# Shaping a nanobody against a Microbacterium DNA mismatch repair protein

The surface this nanobody covers centres on a helix at the target's C-terminal end, with a neighbouring strand and a stretch near the N-terminus alongside. The target is a DNA mismatch repair protein from Microbacterium, possibly just one domain of it. All structures here are modelled, so read every binding effect as a prediction, not a measurement.

Target sequence: MTMTMTEQTAAALGDALRPVAVRRGLWRVVDAAGRIVGHLEARDDETGCRFIARRFHAASGRLRTIGEFWSAREAAECLRWSR

Starting nanobody: DVQLVESGGGLVQAGGSLRVSCAASGRTSSLFVTGWFRQAPGKEREFVAAIFWRSGSTYYADSVKGRFTISRDSAKNTVYLQMNSLKPEDTAVYYCAAEDKNRLLTSAYQDDLDYWGQGTQVTVSS

In silico complex, binder last:
Amino acid sequence: MTMTMTEQTAAALGDALRPVAVRRGLWRVVDAAGRIVGHLEARDDETGCRFIARRFHAASGRLRTIGEFWSAREAAECLRWSR
Amino acid sequence: DVQLVESGGGLVQAGGSLRVSCAASGRTSSLFVTGWFRQAPGKEREFVAAIFWRSGSTYYADSVKGRFTISRDSAKNTVYLQMNSLKPEDTAVYYCAAEDKNRLLTSAYQDDLDYWGQGTQVTVSS
């Protein structure tokens, strides 16, 4: 693979959403105005790497899990489609 | 390329159930994700549900979670949306949409999806 996990995640989010690395395996996703849209998190265990998508709910100030996926692209698409 | 055709829309009473279908034809092996959006009169189109072809993973808008179920039949290249506990606010034209697995991503919004159907009307009366 020639792309890093952050590069793969950015490609999956397109131009209107950008990942901001918070720590290894965790990205804050922001819109063009810099407002938080959600998080993407990678979790490794013995069963493989999973990617958790969480949407930011502005009214409550909370992040809500919207799905768990086996690829970064799926998790990013979930945020992109459901925005 | 790929053509998407929705069917199964209609009139149903609140509390009822309806299943809409999206049949894909053409180069269907190229599909990565297929799903549903809806648009009510005077409102912007909004996401409803989606399913990834290879993994079978699904995700839903909060407003339909627990009431709607998306599923697929890979042999028929068809995606289904089972809508239960319908409410008048579910009234909308329901559109099937899909993305090609070879798409280079250029936008984060649904208006840029590769394929769209023409829609099927769902009307929920009280």
């Amino acid at each position: 693979m020639t792309m890093t996990m952050t590069e793969q995640t950015a490609a999956a989010l397109g131009d209107a959403l950008r990942p901001v690395a918070v720590r290894r395996g965790l990205w804050r996703v922001v819109d063009a105005a810099g407002r938080i849209v959600g998080h993407l998190e990678a979790r490794d265990d013995e069963t493989g790497c999973r990617f958790i998508a969480r949407r930011f709910h502005a009214a409550s100030g909370r992040l809500r899990t919207i799905g768990e996926f086996w690829s970064a692209r799926e998790a990013a698409e979930c945020l992109r489609w459901s925005r | 390329d790929v053509q998407l055709v929705e069917s199964g829309g209609g009139l149903v009473q609140a509390g009822g159930s309806l299943r809409v279908s999206c049949a894909a034809s053409g180069r269907t092996s190229s599909l990565f994700v297929t799903g549903w959006f809806r648009q009510a009169p005077g409102k912007e189109r909004e996401f409803v549900a989606a399913i990834f072809w290879r993994s079978g993973s699904t995700y839903y808008a909060d407003s339909v979670k627990g009431r709607f179920t998306i599923s697929r039949d890979s042999a028929k290249n068809t995606v289904y949306l089972q809508m239960n506990s319908l409410k008048p606010e579910d009234t909308a034209v329901y559109y099937c949409a899909a993305e090609d697995k070879n798409r280079l991503l250029t936008s984060a919004y649904q208006d840029d999806l590769d394929y769209w159907g023409q829609g099927t009307q769902v009307t929920v009366s009280s």

Numbering runs sequentially along each chain, without an antibody scheme. The target's helix presents charged Arg73, Glu74, Glu77 and Arg80 beside aromatic Trp81, while the strand offers Arg64, Ile66 and Phe69. All three of the binder's CDR loops and part of its framework meet the target. Each mutant is built on the best design so far, called the incumbent, and compared with it.

## p.Gln110Arg/p.Leu113Ala

Problem: Does p.Gln110Arg/p.Leu113Ala leave predicted binding unchanged?

Solution: No, it goes up, and this mutant becomes the incumbent. In CDR3, Gln110 only grazes the target's Trp81, whereas Arg110 lies against the target's Arg83. Arginines can stack their flat ends despite sharing a charge. Shortening Leu113 to alanine gives up most of its contact with Trp81. Either mutation could supply the gain.

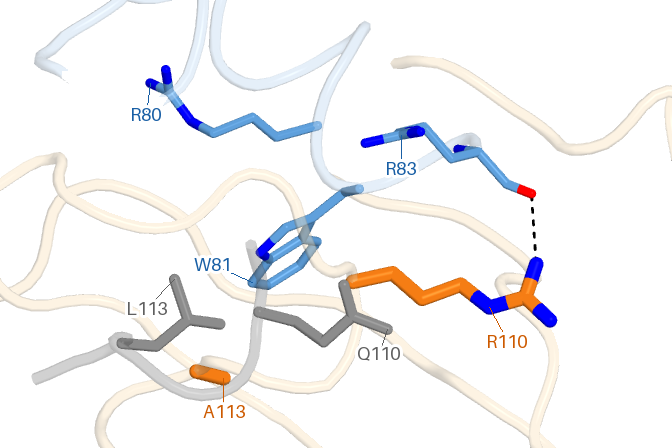
The p.Gln110Arg/p.Leu113Ala sites with target Arg80, Trp81 and Arg83, showing old side chains in gray, new ones in orange and target residues in blue. Each close-up shows one of several predicted models, with close polar atoms joined by dashes; the text counts only contacts that most of the models share.

## p.Ser57Arg/p.Tyr59His

Problem: In predicted binding, is p.Ser57Arg/p.Tyr59His an improvement or a regression?

Solution: A large regression. In the incumbent's CDR2, Ser57 rests on the target's Phe69, and Tyr59 on its Ile66, Cys78 and Ser82. The mutant cannot be placed reliably, so its contacts are unknown. A long arginine may crowd the space serine fills, though histidine could also contribute.

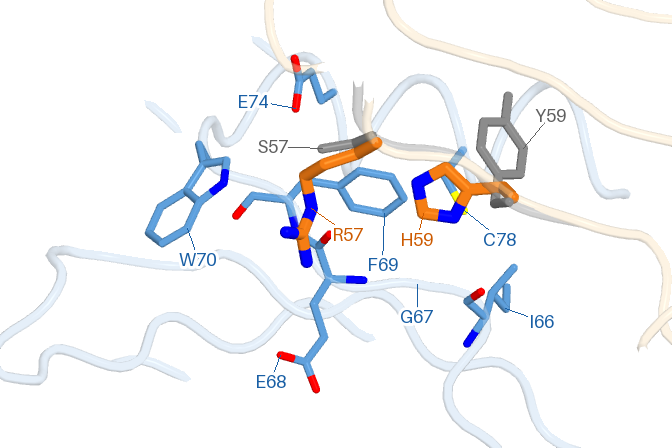
The p.Ser57Arg/p.Tyr59His mutant laid onto the incumbent's pose, near target Ile66, Phe69 and Cys78.

## p.Ser55Ala/p.Ala98Arg

Problem: You need predicted binding at least as good as the incumbent's. Does p.Ser55Ala/p.Ala98Arg clear that bar?

Solution: No, it falls far short, with no dependable model of the complex. Alanine lacks the hydroxyl through which CDR2's Ser55 hydrogen-bonds to the target's Glu74. Arginine also adds bulk at the base of CDR3, where Ala98 just brushes the target's Trp81. Either could be costly.

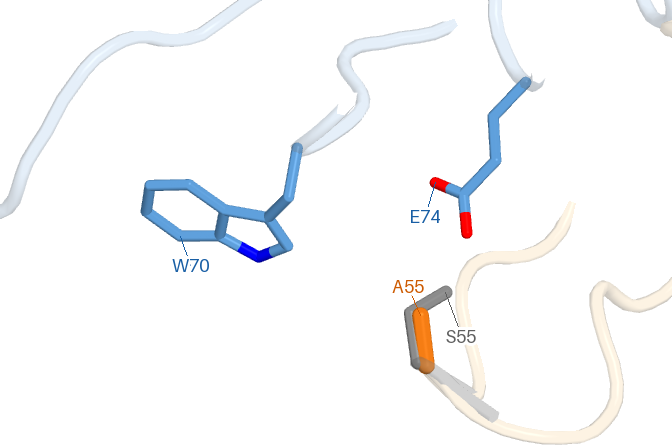
The p.Ser55Ala mutation overlaid on the incumbent's pose, with target Trp70 and Glu74.

## p.Val33Pro/p.Ala108Gly

Problem: Is binding expected to stay unchanged with p.Val33Pro/p.Ala108Gly?

Solution: No, it drops sharply, and the binder's position becomes uncertain. CDR1's Val33 sits against the target's Trp81, while CDR3's Ala108 has no consistent partner in the incumbent. Proline restricts a backbone and glycine loosens one, so either loop may lose its shape.

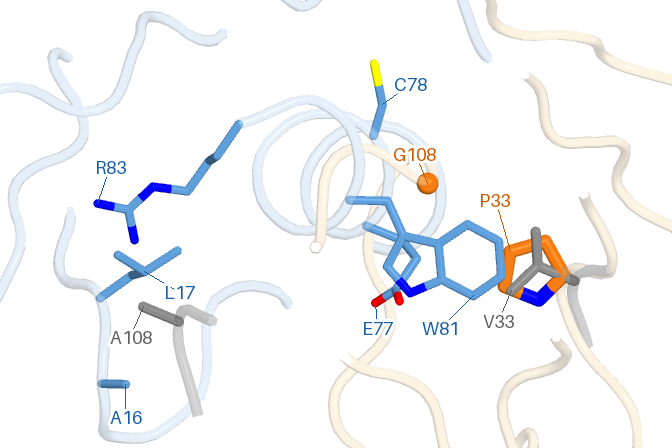
The p.Val33Pro/p.Ala108Gly mutant on the incumbent's pose, with target Leu17, Glu77 and Trp81.

## p.Asp100Pro

Problem: Does p.Asp100Pro count as a predicted improvement or a regression?

Solution: A severe regression, leaving no convincing bound arrangement. CDR3's Asp100 only skims the target's Arg73, so lost contact explains little. Proline may instead force an unsuitable bend in the loop, or the aspartate may help hold its shape.

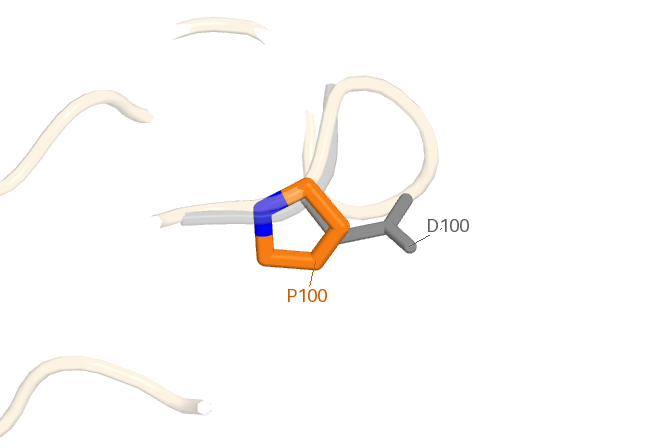
The p.Asp100Pro mutation on the incumbent's pose, with no target residue near enough to draw.

## p.Ser57Trp/p.Arg103Tyr

Problem: Is p.Ser57Trp/p.Arg103Tyr predicted to bind at least as well as the incumbent?

Solution: No, it misses by a wide margin and has no trustworthy placement. CDR3's Arg103 lightly touches the target's Arg73 and Glu77, and tyrosine removes its charge. Tryptophan replaces the small Ser57 beside the target's Phe69. Both bulky replacements at 57 accompany large losses, suggesting limited room, but neither is tested alone.

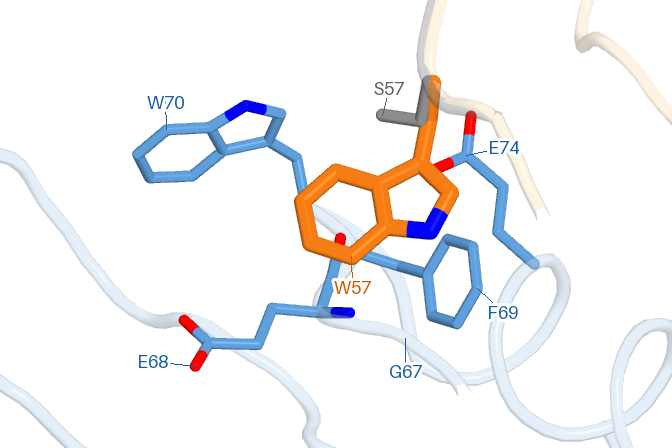
The p.Ser57Trp mutation on the incumbent's pose, with target Phe69, Trp70 and Glu74.

## p.Phe32Asp/p.Asp100Tyr

Problem: Does p.Phe32Asp/p.Asp100Tyr leave modelled binding where it is?

Solution: No, it falls steeply, and no reliable complex emerges. CDR1's Phe32 lies across the target's Arg73 and Glu74. Aspartate removes that broad ring and brings negative charge near a glutamate, a plausible penalty. Tyrosine also disturbs position 100, already shown to be sensitive to proline.

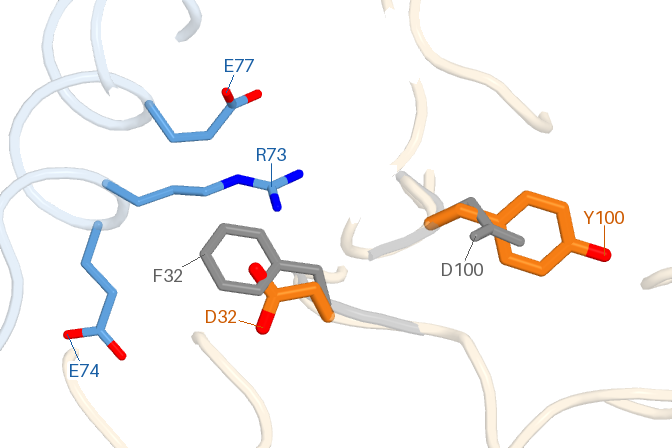
The p.Phe32Asp/p.Asp100Tyr mutant on the incumbent's pose, with target Arg73, Glu74 and Glu77.

## p.Val33Leu/p.Gly35Asn

Problem: For expected binding, is p.Val33Leu/p.Gly35Asn a step forward or back?

Solution: A long step back, with the binding mode unresolved. In CDR1, Val33 presses on the target's Trp81 and Gly35 barely reaches it. Both replacements are larger, so together they may overfill the space that receives the tryptophan ring.

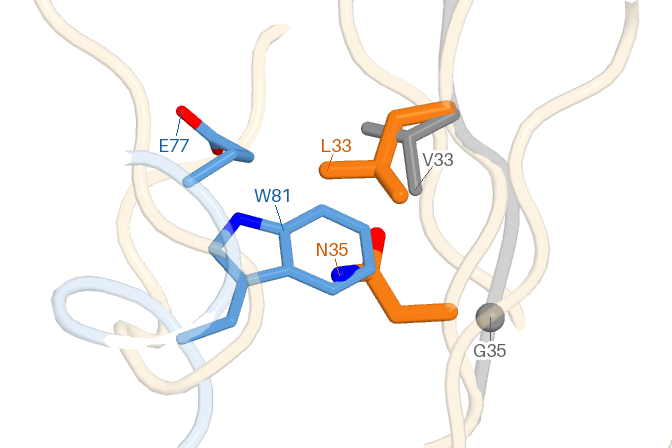
The p.Val33Leu/p.Gly35Asn mutant on the incumbent's pose, with target Glu77 and Trp81.

## p.Phe52Tyr/p.Asp100Tyr

Problem: With the incumbent's predicted binding as the bar, does p.Phe52Tyr/p.Asp100Tyr clear it?

Solution: No, it lands far below and cannot be positioned with confidence. CDR2's Phe52 nestles among the target's Phe69, Glu74 and Glu77, where an added hydroxyl might not fit. However, Tyr100 also appears in an earlier heavy loss and could account for this one.

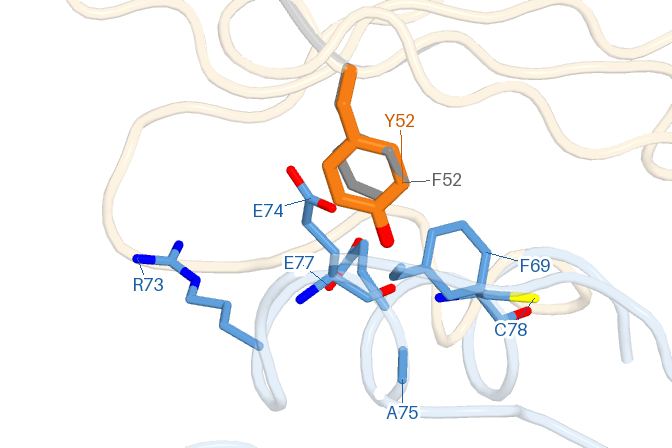
The p.Phe52Tyr mutation on the incumbent's pose, with target Phe69, Glu74 and Glu77.

## p.Ala108Pro/p.Tyr109Leu

Problem: Is predicted binding unaffected by p.Ala108Pro/p.Tyr109Leu?

Solution: No, it goes down greatly, without a credible bound model. Neither CDR3 residue touches the target consistently in the incumbent, so contacts do not explain the result. A change in loop shape, perhaps from proline, is one possibility.

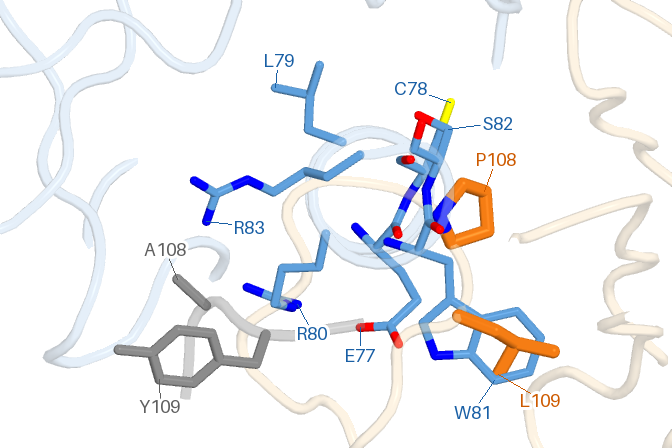
The p.Ala108Pro/p.Tyr109Leu mutant on the incumbent's pose, with target Arg80, Trp81 and Arg83.

## p.Phe32Trp/p.Leu105Asp

Problem: Is p.Phe32Trp/p.Leu105Asp a predicted gain or a loss?

Solution: A loss. The binder's Trp32 keeps phenylalanine's contacts with the target's Arg73 and Glu74 and also reaches Glu77. In CDR3, Leu105 leans on the target's Arg80 and forms a backbone-to-backbone hydrogen bond with its Asp15, whereas Asp105 keeps neither. Repulsion between the aspartates may be responsible, although the tryptophan's effect is not separated.

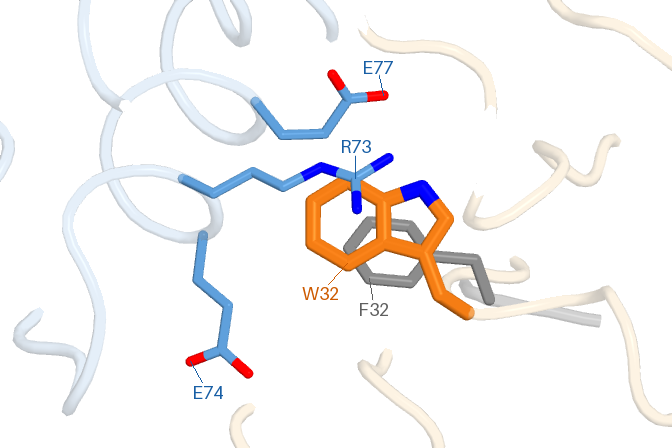
The p.Phe32Trp mutation with target Arg73, Glu74 and Glu77.

## p.Tyr109Asn/p.Asp112Asn

Problem: Does p.Tyr109Asn/p.Asp112Asn at least equal the incumbent in predicted binding?

Solution: Yes, and surpasses it, becoming the new incumbent. CDR3 position 109 has no steady target contact before or after, while Asn112 gains a faint touch on the target's Arg80 that Asp112 lacks. Elsewhere, the binder's Arg110 now meets the target's Asp15, and its Tyr59 leaves the target's Ile66. These modest changes suggest the loop settles differently, but cannot credit either mutation.

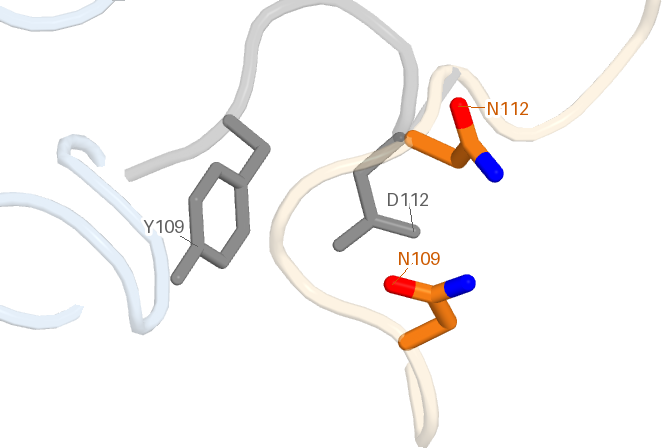
The p.Tyr109Asn/p.Asp112Asn sites, with the previous binder laid onto the new pose and no target residue near enough to draw.

## p.Glu99Asp/p.Leu104Arg

Problem: Does p.Glu99Asp/p.Leu104Arg leave computed binding unchanged?

Solution: No, it declines heavily, and the binder shifts on the target. In CDR3, Asp99 preserves glutamate's salt bridge to the target's Arg80 and its hydrogen bond and packing with Trp81, and it remains near the like-charged Glu77. Leu104 lies on the target's Ala11, Ala12 and Arg73, but Arg104 finds no steady partner. A positive charge probably suits that patch poorly, though the shorter Asp99 might also pull the loop out of place.

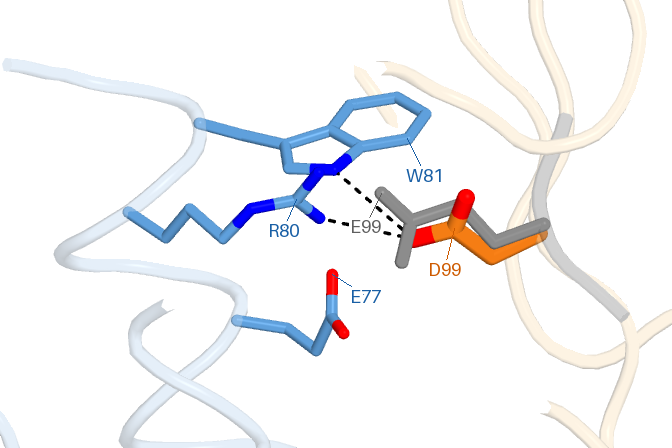
The p.Glu99Asp mutation with target Glu77, Arg80 and Trp81.

## p.Phe52Arg/p.Glu99Leu

Problem: Is p.Phe52Arg/p.Glu99Leu modelled as an improvement or a regression?

Solution: A major regression, with no well-defined complex. Arginine replaces the binder's Phe52 ring against the target's Phe69, Glu74 and Glu77. Leucine cannot reproduce Glu99's salt bridge to the target's Arg80 or its hydrogen bond to Trp81. Both losses could matter.

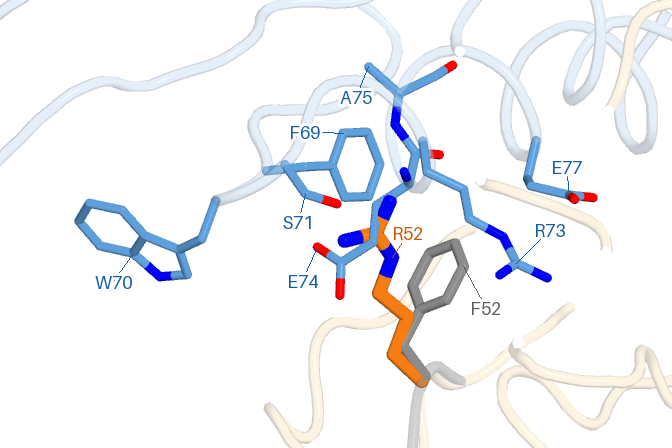
The p.Phe52Arg mutation on the incumbent's pose, with target Phe69, Arg73, Glu74 and Glu77.

## p.Tyr59Gly

Problem: You want to give up no predicted binding. Does p.Tyr59Gly meet that standard?

Solution: Yes, and exceeds it, so it takes over as the incumbent. CDR2's Tyr59 contacts the target's Phe69, Cys78, Trp81 and Ser82 and hydrogen-bonds to the Glu77 backbone. Gly59 merely grazes Ile66, Phe69 and Cys78.

The gains appear nearby. The binder's Tyr60 forms a backbone-to-backbone hydrogen bond with the target's Ile66, its Phe52 reaches Cys78, and its Asp62 packs against Arg64, although Asp100 loses a backbone hydrogen bond to the target's Arg73. Removing the ring seems to let the binder approach the target's strand more closely. A side chain rich in contacts can still obstruct a better fit.

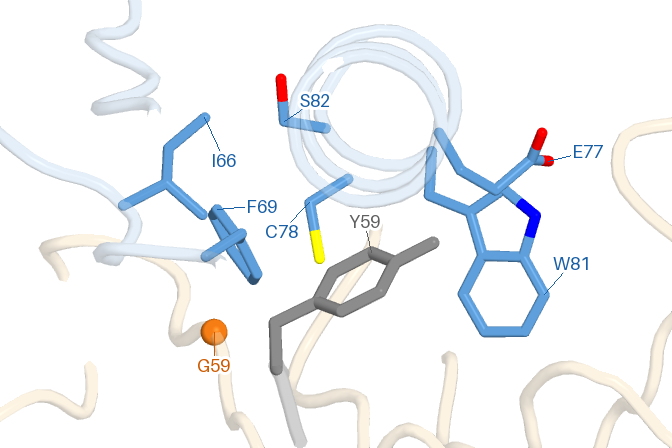
The p.Tyr59Gly mutation with target Ile66, Phe69, Cys78 and Trp81.

## p.Phe52Arg/p.Ala97Trp

Problem: Does predicted binding hold steady under p.Phe52Arg/p.Ala97Trp?

Solution: No, it plunges, and the binder has no reliable placement. Phe52 now contacts the target's Phe69, Glu74, Glu77 and Cys78, and the nearby glutamates do not appear to make arginine a good substitute. Yet tryptophan may also crowd the base of CDR3, where Ala97 just touches the target's Trp81.

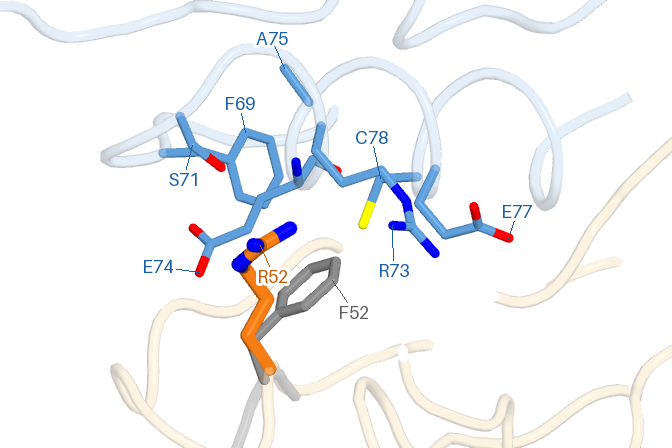
The p.Phe52Arg mutation on the incumbent's pose, with target Phe69, Glu74, Glu77 and Cys78.

## p.Val33Ile/p.Leu105Pro

Problem: In predicted binding, is p.Val33Ile/p.Leu105Pro an improvement or a regression?

Solution: Neither; it performs about on par, and the incumbent stays. The binder's Ile33, branched near the backbone like valine, retains the target's Trp81 and adds Glu77. Pro105 trades leucine's backbone hydrogen bond with the target's Asp15 for packing on Leu13 and Gly14. Both may be tolerated, or their effects may cancel.

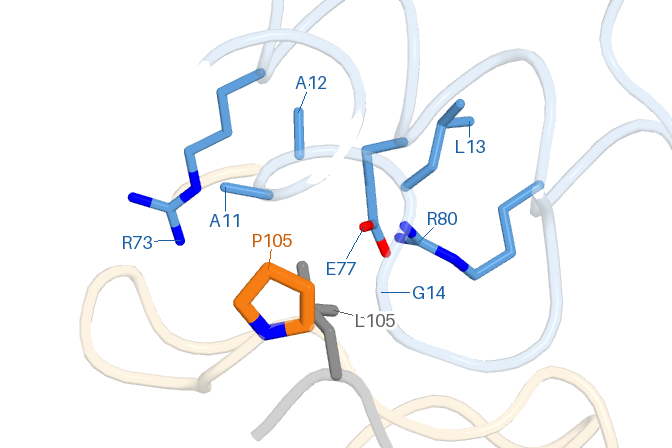
The p.Leu105Pro mutation with target Leu13, Gly14 and Arg80.

## What this target wants from a binder

The best design carries p.Tyr59Gly/p.Tyr109Asn/p.Gln110Arg/p.Asp112Asn/p.Leu113Ala. It is predicted to bind far better than the starting nanobody, with a confidently modelled interface.

Final nanobody: DVQLVESGGGLVQAGGSLRVSCAASGRTSSLFVTGWFRQAPGKEREFVAAIFWRSGSTGYADSVKGRFTISRDSAKNTVYLQMNSLKPEDTAVYYCAAEDKNRLLTSANRDNADYWGQGTQVTVSS

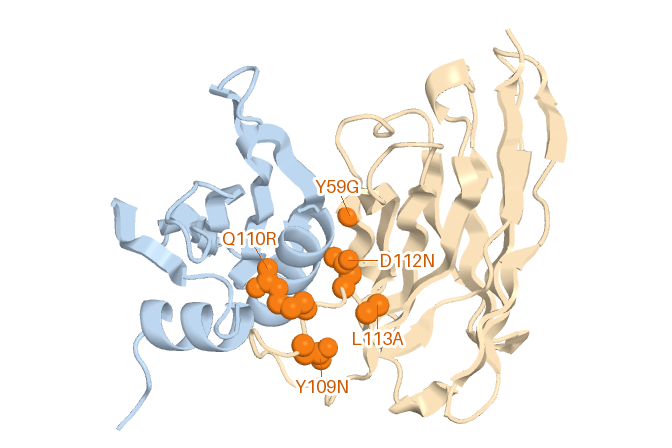
The final complex, with the target in pale blue, the binder in pale orange and side chains that differ from the start as orange spheres.

The predictions favor a hydrophobic cradle for the target's Trp81, built from the binder's Val33, Phe37, Phe47 and Ala50. Along the same helix, they favor aromatic rings at binder positions 32 and 52, a hydrogen-bonding Ser55 facing Glu74, and a retained Glu99 beside Trp81.

At the target's strand, they favor small binder residues: serine at 57 against Phe69, and glycine at 59, the only isolated gain. That arrangement includes the binder's Tyr60 bonding to the Ile66 backbone, Lys65 bonding to the Thr65 backbone, and Asp62 forming a salt bridge with Arg64. In CDR3, they favor nonpolar residues at 104 and 105 near the target's N-terminal stretch, along with Asn109, Arg110, Asn112 and Ala113, whose individual contributions remain unknown.

The clearest change to avoid is proline at binder position 100. On the weaker evidence of paired mutations, the predictions also disfavor bulk at 35, 57, 97 or 98, charge at 32, 52, 104 or 105, tyrosine at 100, and glycine or proline at 108.